A minibinder against a staphylococcal MarR family regulator

The target was a MarR family winged helix-turn-helix transcriptional regulator from Staphylococcus, possibly one domain of the full protein: MKRDNQSLNKEFYFNLYNVQRNISRYFTNINLKEFDITYPQFLVLNILWQENTTNVKTIVNSLGLDTGTISPLLKRMENKGLIKRQRSDLDQREVFLYLTEKSIEIANSLDNVINENKAIASLSDSEIKEMNKLLLKILEDK

The starting binder had 65 residues: PRNILSKERFELNLNLWRAQVKIAQASDLYEKYFGGAFDDDDDDDFDFDEAFKKFFPDLFRRLDQ

Backbone model:
Amino acid sequence: MKRDNQSLNKEFYFNLYNVQRNISRYFTNINLKEFDITYPQFLVLNILWQENTTNVKTIVNSLGLDTGTISPLLKRMENKGLIKRQRSDLDQREVFLYLTEKSIEIANSLDNVINENKAIASLSDSEIKEMNKLLLKILEDK
Amino acid sequence: PRNILSKERFELNLNLWRAQVKIAQASDLYEKYFGGAFDDDDDDDFDFDEAFKKFFPDLFRRLDQ
């Protein structure tokens, strides 16, 4: 019966939303109380912490948000002193993002308090890799 | 001594975020599956507006700024 397949899909999307919400709430509570950082700002910072620099195109693709949403997000982060923006001389209109002393200090402080995401601490590394594989399959929208 | 999250565990955070955004962008699918689940209720434990406000602060910017 097709009814069971539709219930499974609905339950899957609801569970996916709840997992994402729980992860976001975990980091928001830590970041909101200490550093005044929202979860999407934390995601941008984490990209920069791992890669040192990135461009706006990478942030758009990584977060899956449109440019109309990303530009105000980055502007607010710049006004908070979390990032610097610099226009590229090589590519017209390409804007690169850099960490600031403030955001580097935040990373050091968070490293002392947070070592792993406890919202998914029950998953093994192999389960994390398998989940990422499945999520990427969904994200590619074949 | 490690980063805040391992690369793979941060990728999971990113991929879960992107999957949720993709679902929201497919508005007929999003409303059909998530809106219907909460149509009849005052379920204070699940607050789409509050969740979106935290995920997309620029979309719910207040006028008093």

The site was mostly helical and largely nonpolar. The binder's first helix lay along target residues that included Leu43, Leu63, Ile120, Leu135 and Leu139, with hydrogen bonds to Asn132 and salt bridges to Asp125 and Asp141. All structures and binding effects described here came from computation, not measurement.

Carrying tyrosine in place of Lys22 and tryptophan in place of Asp58, the binder was predicted to attach as firmly as before. In the first helix, Tyr22 gave up the salt bridge to target Asp141 and lay against target Leu139 and Lys142. In the third, Trp58 reached target Lys10. New surface contact may have offset the lost charge pair.

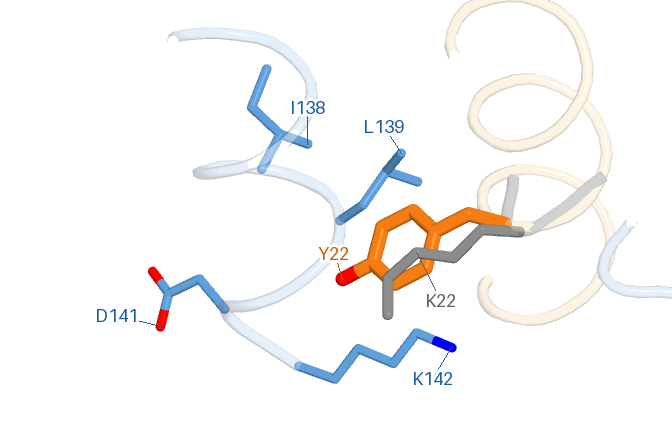
Tyrosine in place of Lys22 near target Leu139, Asp141 and Lys142, with the old side chain gray, the new one orange and the target's residues blue. Only one of the repeated predictions is pictured each time, with dashes for its possible hydrogen bonds; a bond that most other predictions lack is treated as absent in the text.

Arginine in place of Tyr30, with leucine in place of Phe46, gave a computed outcome level with the starting design. Neither original residue had a steady target contact. Arg30 in the second helix only grazed target Asp66, and Leu46 in a loop met target Leu65, apparently to little effect.

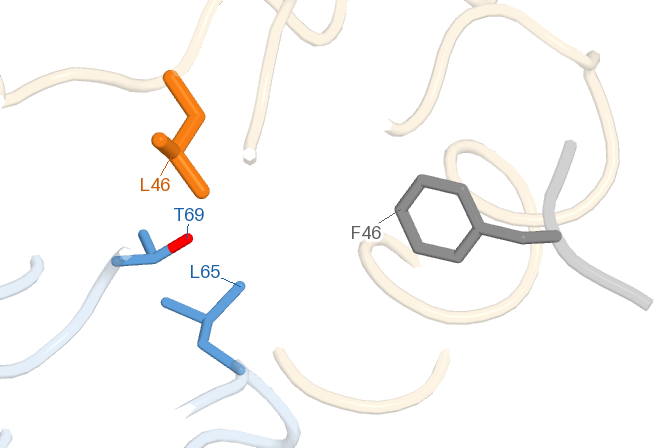
Leucine in place of Phe46, with target Leu65 and Thr69.

For lysine in place of Phe38, predicted binding was steady. Neither side chain at this second-helix position kept in contact with the target, so the added charge had no partner there.

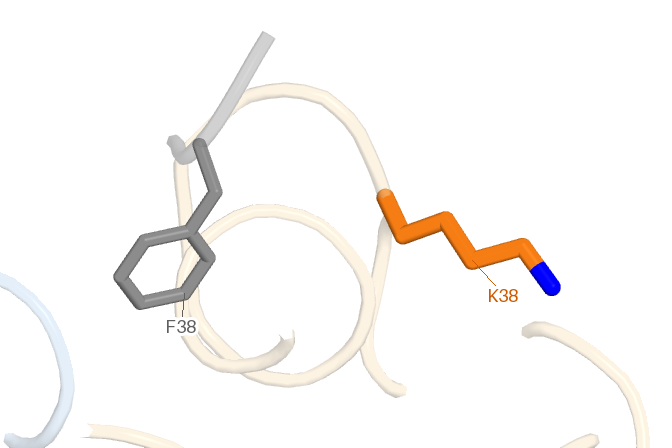
Lysine in place of Phe38, with no target residue close enough to draw.

With phenylalanine in place of Leu5, the binder was expected to hold equally well. Leu5, in the opening loop, had rested against target Phe27, whereas the larger ring only brushed target Asn46 and Gln50. The original contact seemed dispensable.

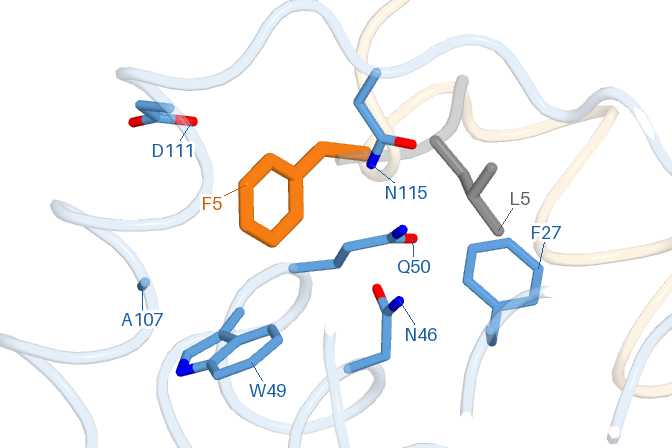
Phenylalanine in place of Leu5, with target residues including Phe27, Asn46 and Gln50.

Leucine in place of Tyr33 and aspartate in place of Ala51 were together computed to be neutral for binding. These positions, in the second and third helices, had no lasting target contact before or after. The starting binder remained the best design so far.

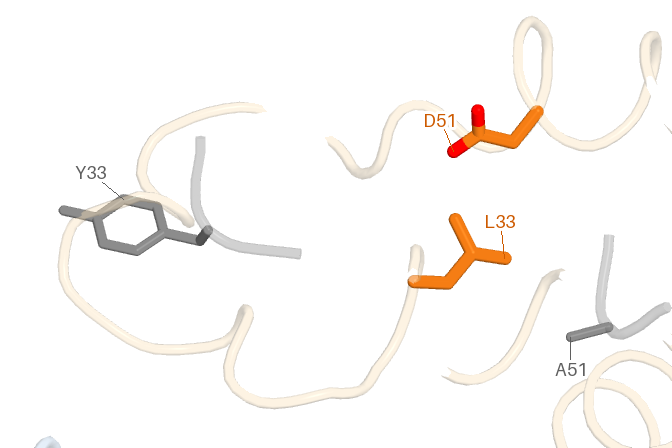
Leucine in place of Tyr33 and aspartate in place of Ala51, with no target residue close enough to draw.

For leucine in place of Ala19, predicted binding was higher. The small alanine in the first helix had scarcely reached target Leu16, Leu135 and Leu139. Leucine settled against target Tyr13 and Leu16, although binder Ile23 lost its own contact with that tyrosine. The longer nonpolar side chain probably filled space that alanine had left open. This variant became the best design so far.

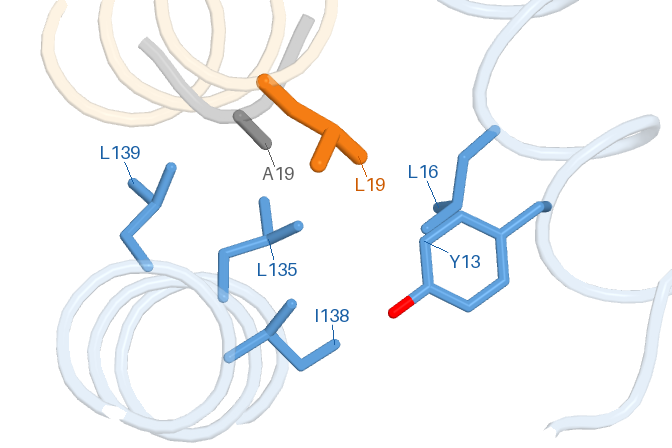
Leucine in place of Ala19, with target Tyr13, Leu16, Leu135, Ile138 and Leu139.

Bearing tyrosine in place of both Leu12 and Phe56, the binder was predicted to attach with unchanged firmness. Tyr12 in the first helix kept target Met131, left Ile120 and reached Ile23, Leu123, Ile128 and Leu135. Tyr56 in the third helix met target Lys10 and Tyr13, as phenylalanine had. Touching more residues did not in itself improve the design.

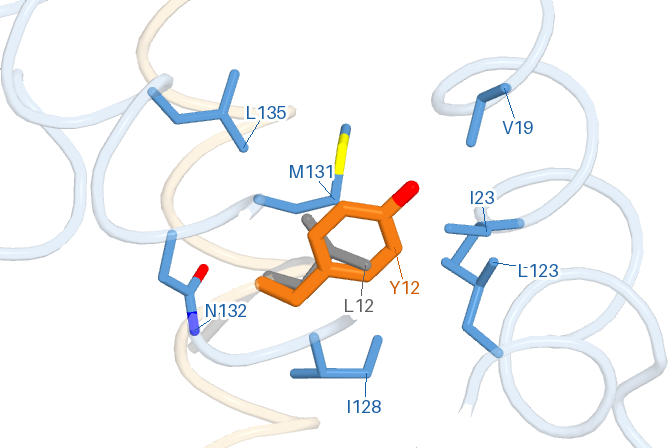
Tyrosine in place of Leu12, with target residues including Ile23, Leu123, Ile128, Met131 and Leu135.

Against the best design so far, methionine in place of Phe10 with lysine in place of Leu63 came out flat for computed binding. Met10 in the first helix kept target Asn46, Ile47 and Gln50 but lost Leu43, and Lys63 in the third gave up target Phe14. New contacts elsewhere, including a salt bridge from binder Asp49 to target Lys10, may have compensated.

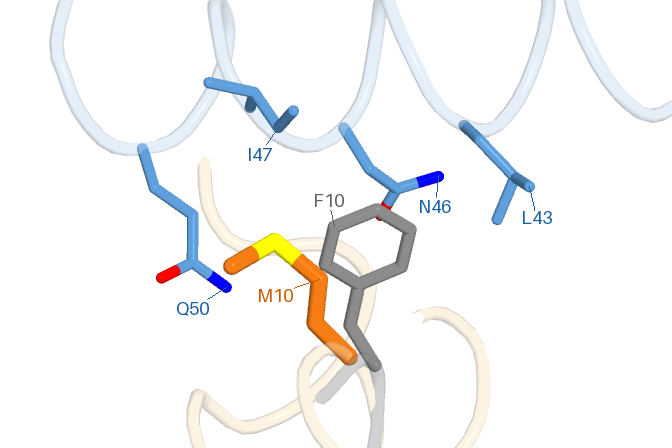
Methionine in place of Phe10, with target Leu43, Asn46, Ile47 and Gln50.

For leucine in place of Asn13 together with tryptophan in place of Phe56, predicted binding was much higher. The polar asparagine in the first helix had made only glancing contact with target Ile23, Phe27 and Tyr39, whereas leucine nestled against target Ile23 and Ile120. Trp56 kept target Tyr13 and exchanged Lys10 for Tyr17. Both substitutions plausibly buried more nonpolar surface, but they came together and the binder shifted on the target, so neither could be credited alone. Both were carried forward with Leu19.

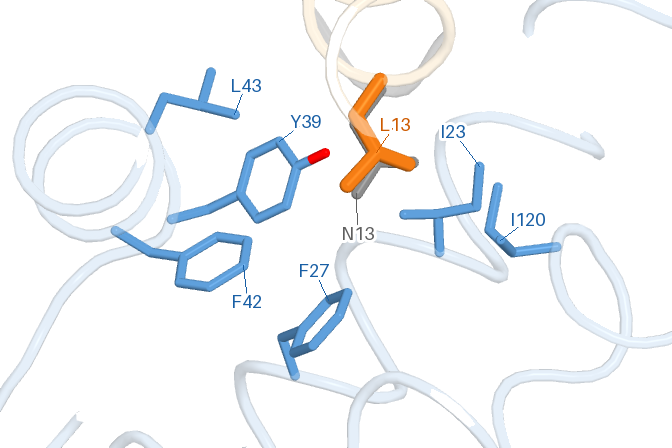
Leucine in place of Asn13, with target residues including Ile23, Phe27, Tyr39 and Ile120.

Given glutamate in place of Ile4 and methionine in place of Phe52, the binder was expected to attach less firmly. Ile4 in the opening loop had leaned on target Trp49, but glutamate found no steady partner. Position 52 in the third helix skimmed target Tyr17 with either side chain, and binder Asp49 lost its hydrogen bond to target Thr28. Losing the nonpolar contact with the tryptophan was a plausible cause, though untested on its own.

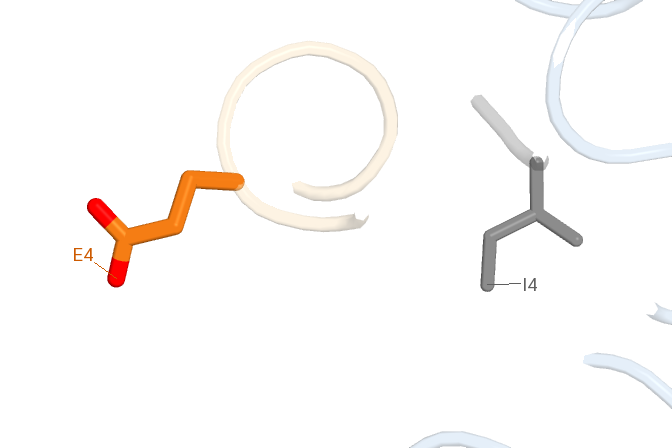
Glutamate in place of Ile4, with no target residue close enough to draw.

Glutamate in place of Arg61 was computed to be strongly negative for binding. Neither residue at this third-helix position touched the target steadily, so direct contacts did not explain the large loss. The charge reversal may have acted indirectly, since contacts changed elsewhere: binder Gln25, for example, lost its hydrogen bond to the backbone of target Gly64.

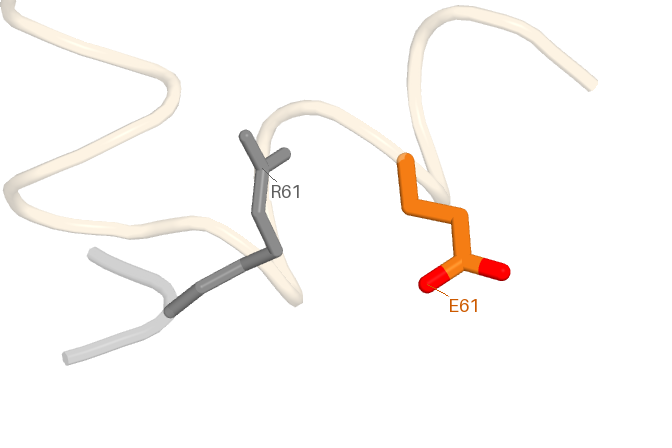
Glutamate in place of Arg61, with no target residue close enough to draw.

For tyrosine in place of Asp42, modelled binding was lower. In the binder's acidic loop, the backbone of Asp42 had hydrogen-bonded to target Arg76. Tyrosine lay against target Thr38 and Pro40 instead, the binder moved, and its Leu12 and Asn15 lost contact with target Ile128 and Leu136, respectively. The ring may have drawn the loop from a better position beside the arginine. Like the preceding two variants, this one was set aside.

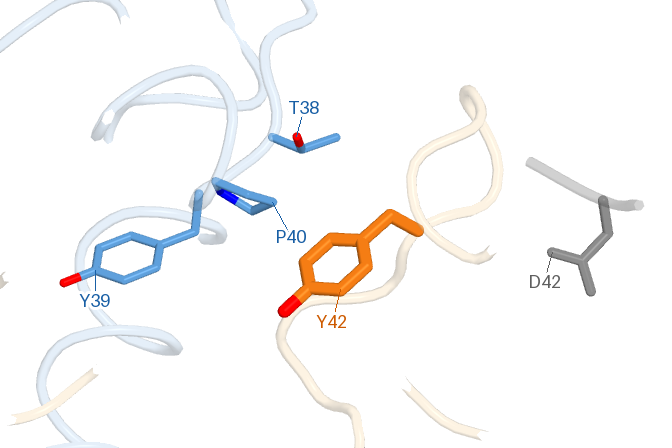
Tyrosine in place of Asp42, with target Thr38, Tyr39 and Pro40.

Carrying tyrosine in place of Leu14, the binder was predicted to hold about as firmly as the best design so far. This first-helix tyrosine kept target Leu43 and Ser62, added Ile47 and Leu63, and hydrogen-bonded to Asn46 and the Leu43 backbone. Binder Phe10, however, lost target Leu43 and Ile47, suggesting that the two rings competed for one surface.

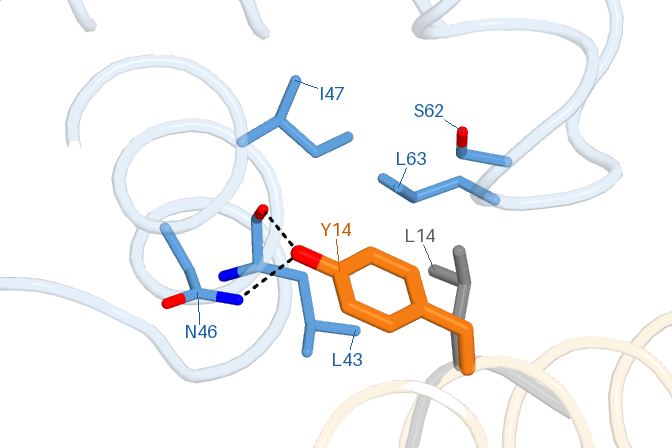
Tyrosine in place of Leu14, with target Leu43, Asn46, Ile47, Ser62 and Leu63.

Aspartate in place of Glu8 left computed binding flat. The shorter acid in the first helix still touched target Lys129, and the backbone hydrogen bond to target Asn132 persisted, so side-chain length seemed to matter little.

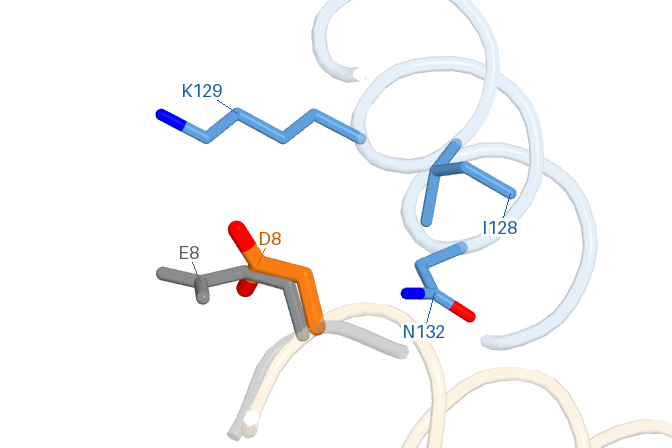
Aspartate in place of Glu8, with target Ile128, Lys129 and Asn132.

For glutamine in place of Asp45 and serine in place of Asp49, predicted binding held steady. In the loop, Gln45 kept a hydrogen bond to target Gln41 and met Arg76, shedding both a salt bridge to target Lys80 and a close approach to the like-charged Asp36. In the third helix, Ser49 lost the hydrogen bonds to target Ser24 and Thr28. Relief of repulsion may have balanced part of these losses.

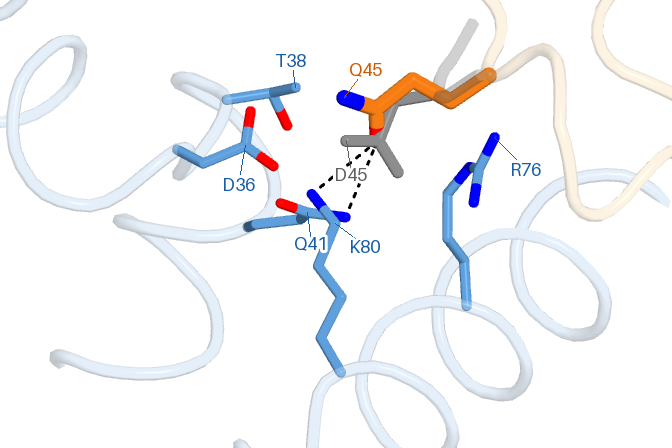
Glutamine in place of Asp45, with target Asp36, Thr38, Gln41, Arg76 and Lys80.

With glutamine in place of Glu11, the binder was expected to attach just as firmly. Acid and amide both rested against target Asn132 from the first helix, so the charge appeared unnecessary.

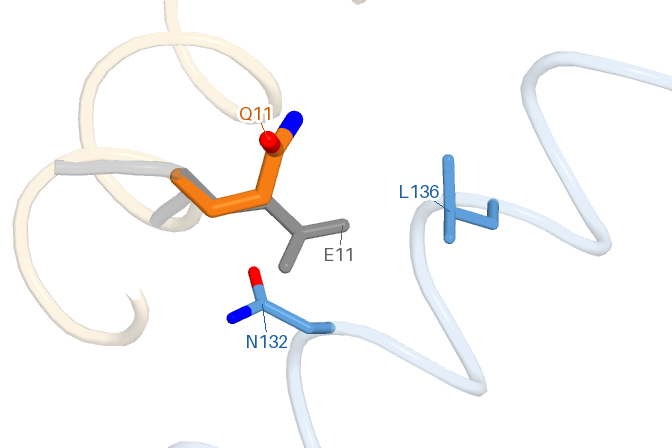
Glutamine in place of Glu11, with target Asn132 and Leu136.

Phenylalanine in place of Asn3 was computed to be neutral for binding. Asparagine had only brushed target Asp111, and the ring lay against target Gln50. A polar partner beside the opening loop probably offered little to an aromatic side chain.

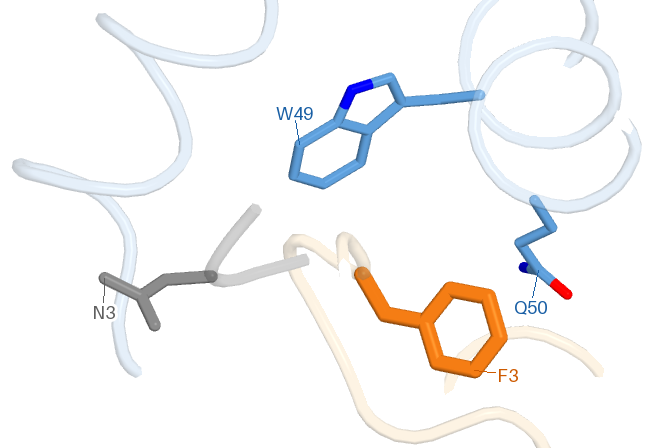
Phenylalanine in place of Asn3, with target Trp49 and Gln50.

For lysine in place of Phe38, now in the binder containing Leu13, Leu19 and Trp56, predicted binding was higher. In this design Phe38 lay against target Asp66 and Gly68. Lysine kept the glycine contact and formed a salt bridge with the aspartate. The same substitution had been neutral when the position was out of the target's reach, so its value seemed to depend on having an acid nearby. It was carried forward.

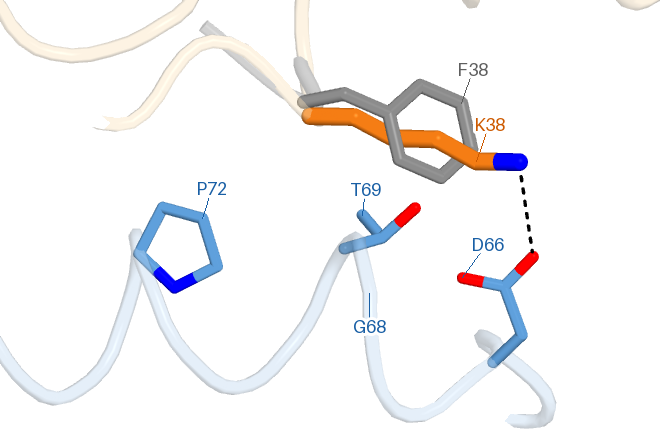
Lysine in place of Phe38, with target Asp66, Gly68, Thr69 and Pro72.

Bearing leucine in place of Phe10, the binder was predicted to attach with equal firmness. Leucine kept target Asn46 and Ile47 and exchanged Leu43 for Gln50. As the methionine variant had suggested, this position did not seem to need a ring. Phe10 was retained.

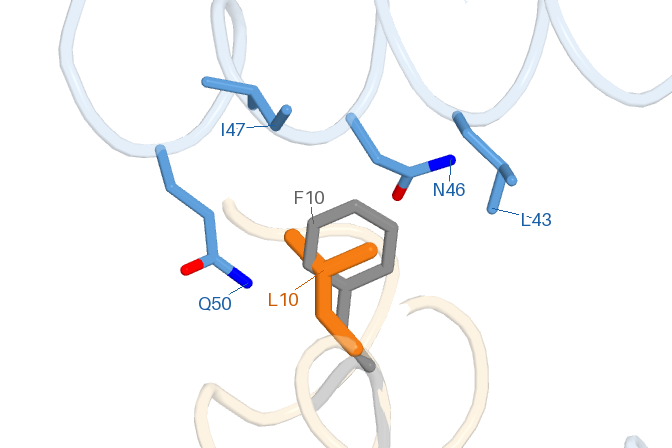
Leucine in place of Phe10, with target Leu43, Asn46, Ile47 and Gln50.

The best design overall contained Leu13, Leu19, Lys38 and Trp56, and was predicted to bind far better than the starting binder, through a confidently modelled interface. Its sequence was: PRNILSKERFELLLNLWRLQVKIAQASDLYEKYFGGAKDDDDDDDFDFDEAFKKFWPDLFRRLDQ

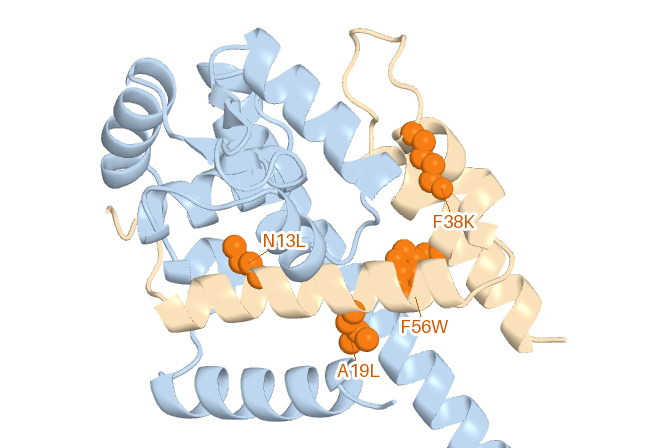
The whole final complex, with the target pale blue, the binder pale orange and the side chains that differ from the start as orange spheres.

The predictions favored a first helix with nonpolar side chains against the target's nonpolar surface: Leu19 beside target Leu16 and Leu139, and Leu13 beside target Ile23 and Ile120. Leu13 was supported only jointly with Trp56, which lay among target Tyr13, Leu16 and Tyr17. Binder Arg9, Asn15 and Trp17 also carried the interface, at target Asp125, Asn132 and Leu43 respectively, but were never varied. At position 38 the predictions favored lysine, provided it could reach target Asp66.

They also favored keeping Asp42 near target Arg76, keeping Arg61 despite its lack of a steady contact, and, less certainly, keeping a nonpolar residue at position 4 against target Trp49. The substitutions to avoid were glutamate at 61, tyrosine at 42, and glutamate at 4 paired with methionine at 52. Positions 8, 10 and 11 tolerated similar side chains, while new aromatic rings at 3, 5 and 14 brought no predicted gain.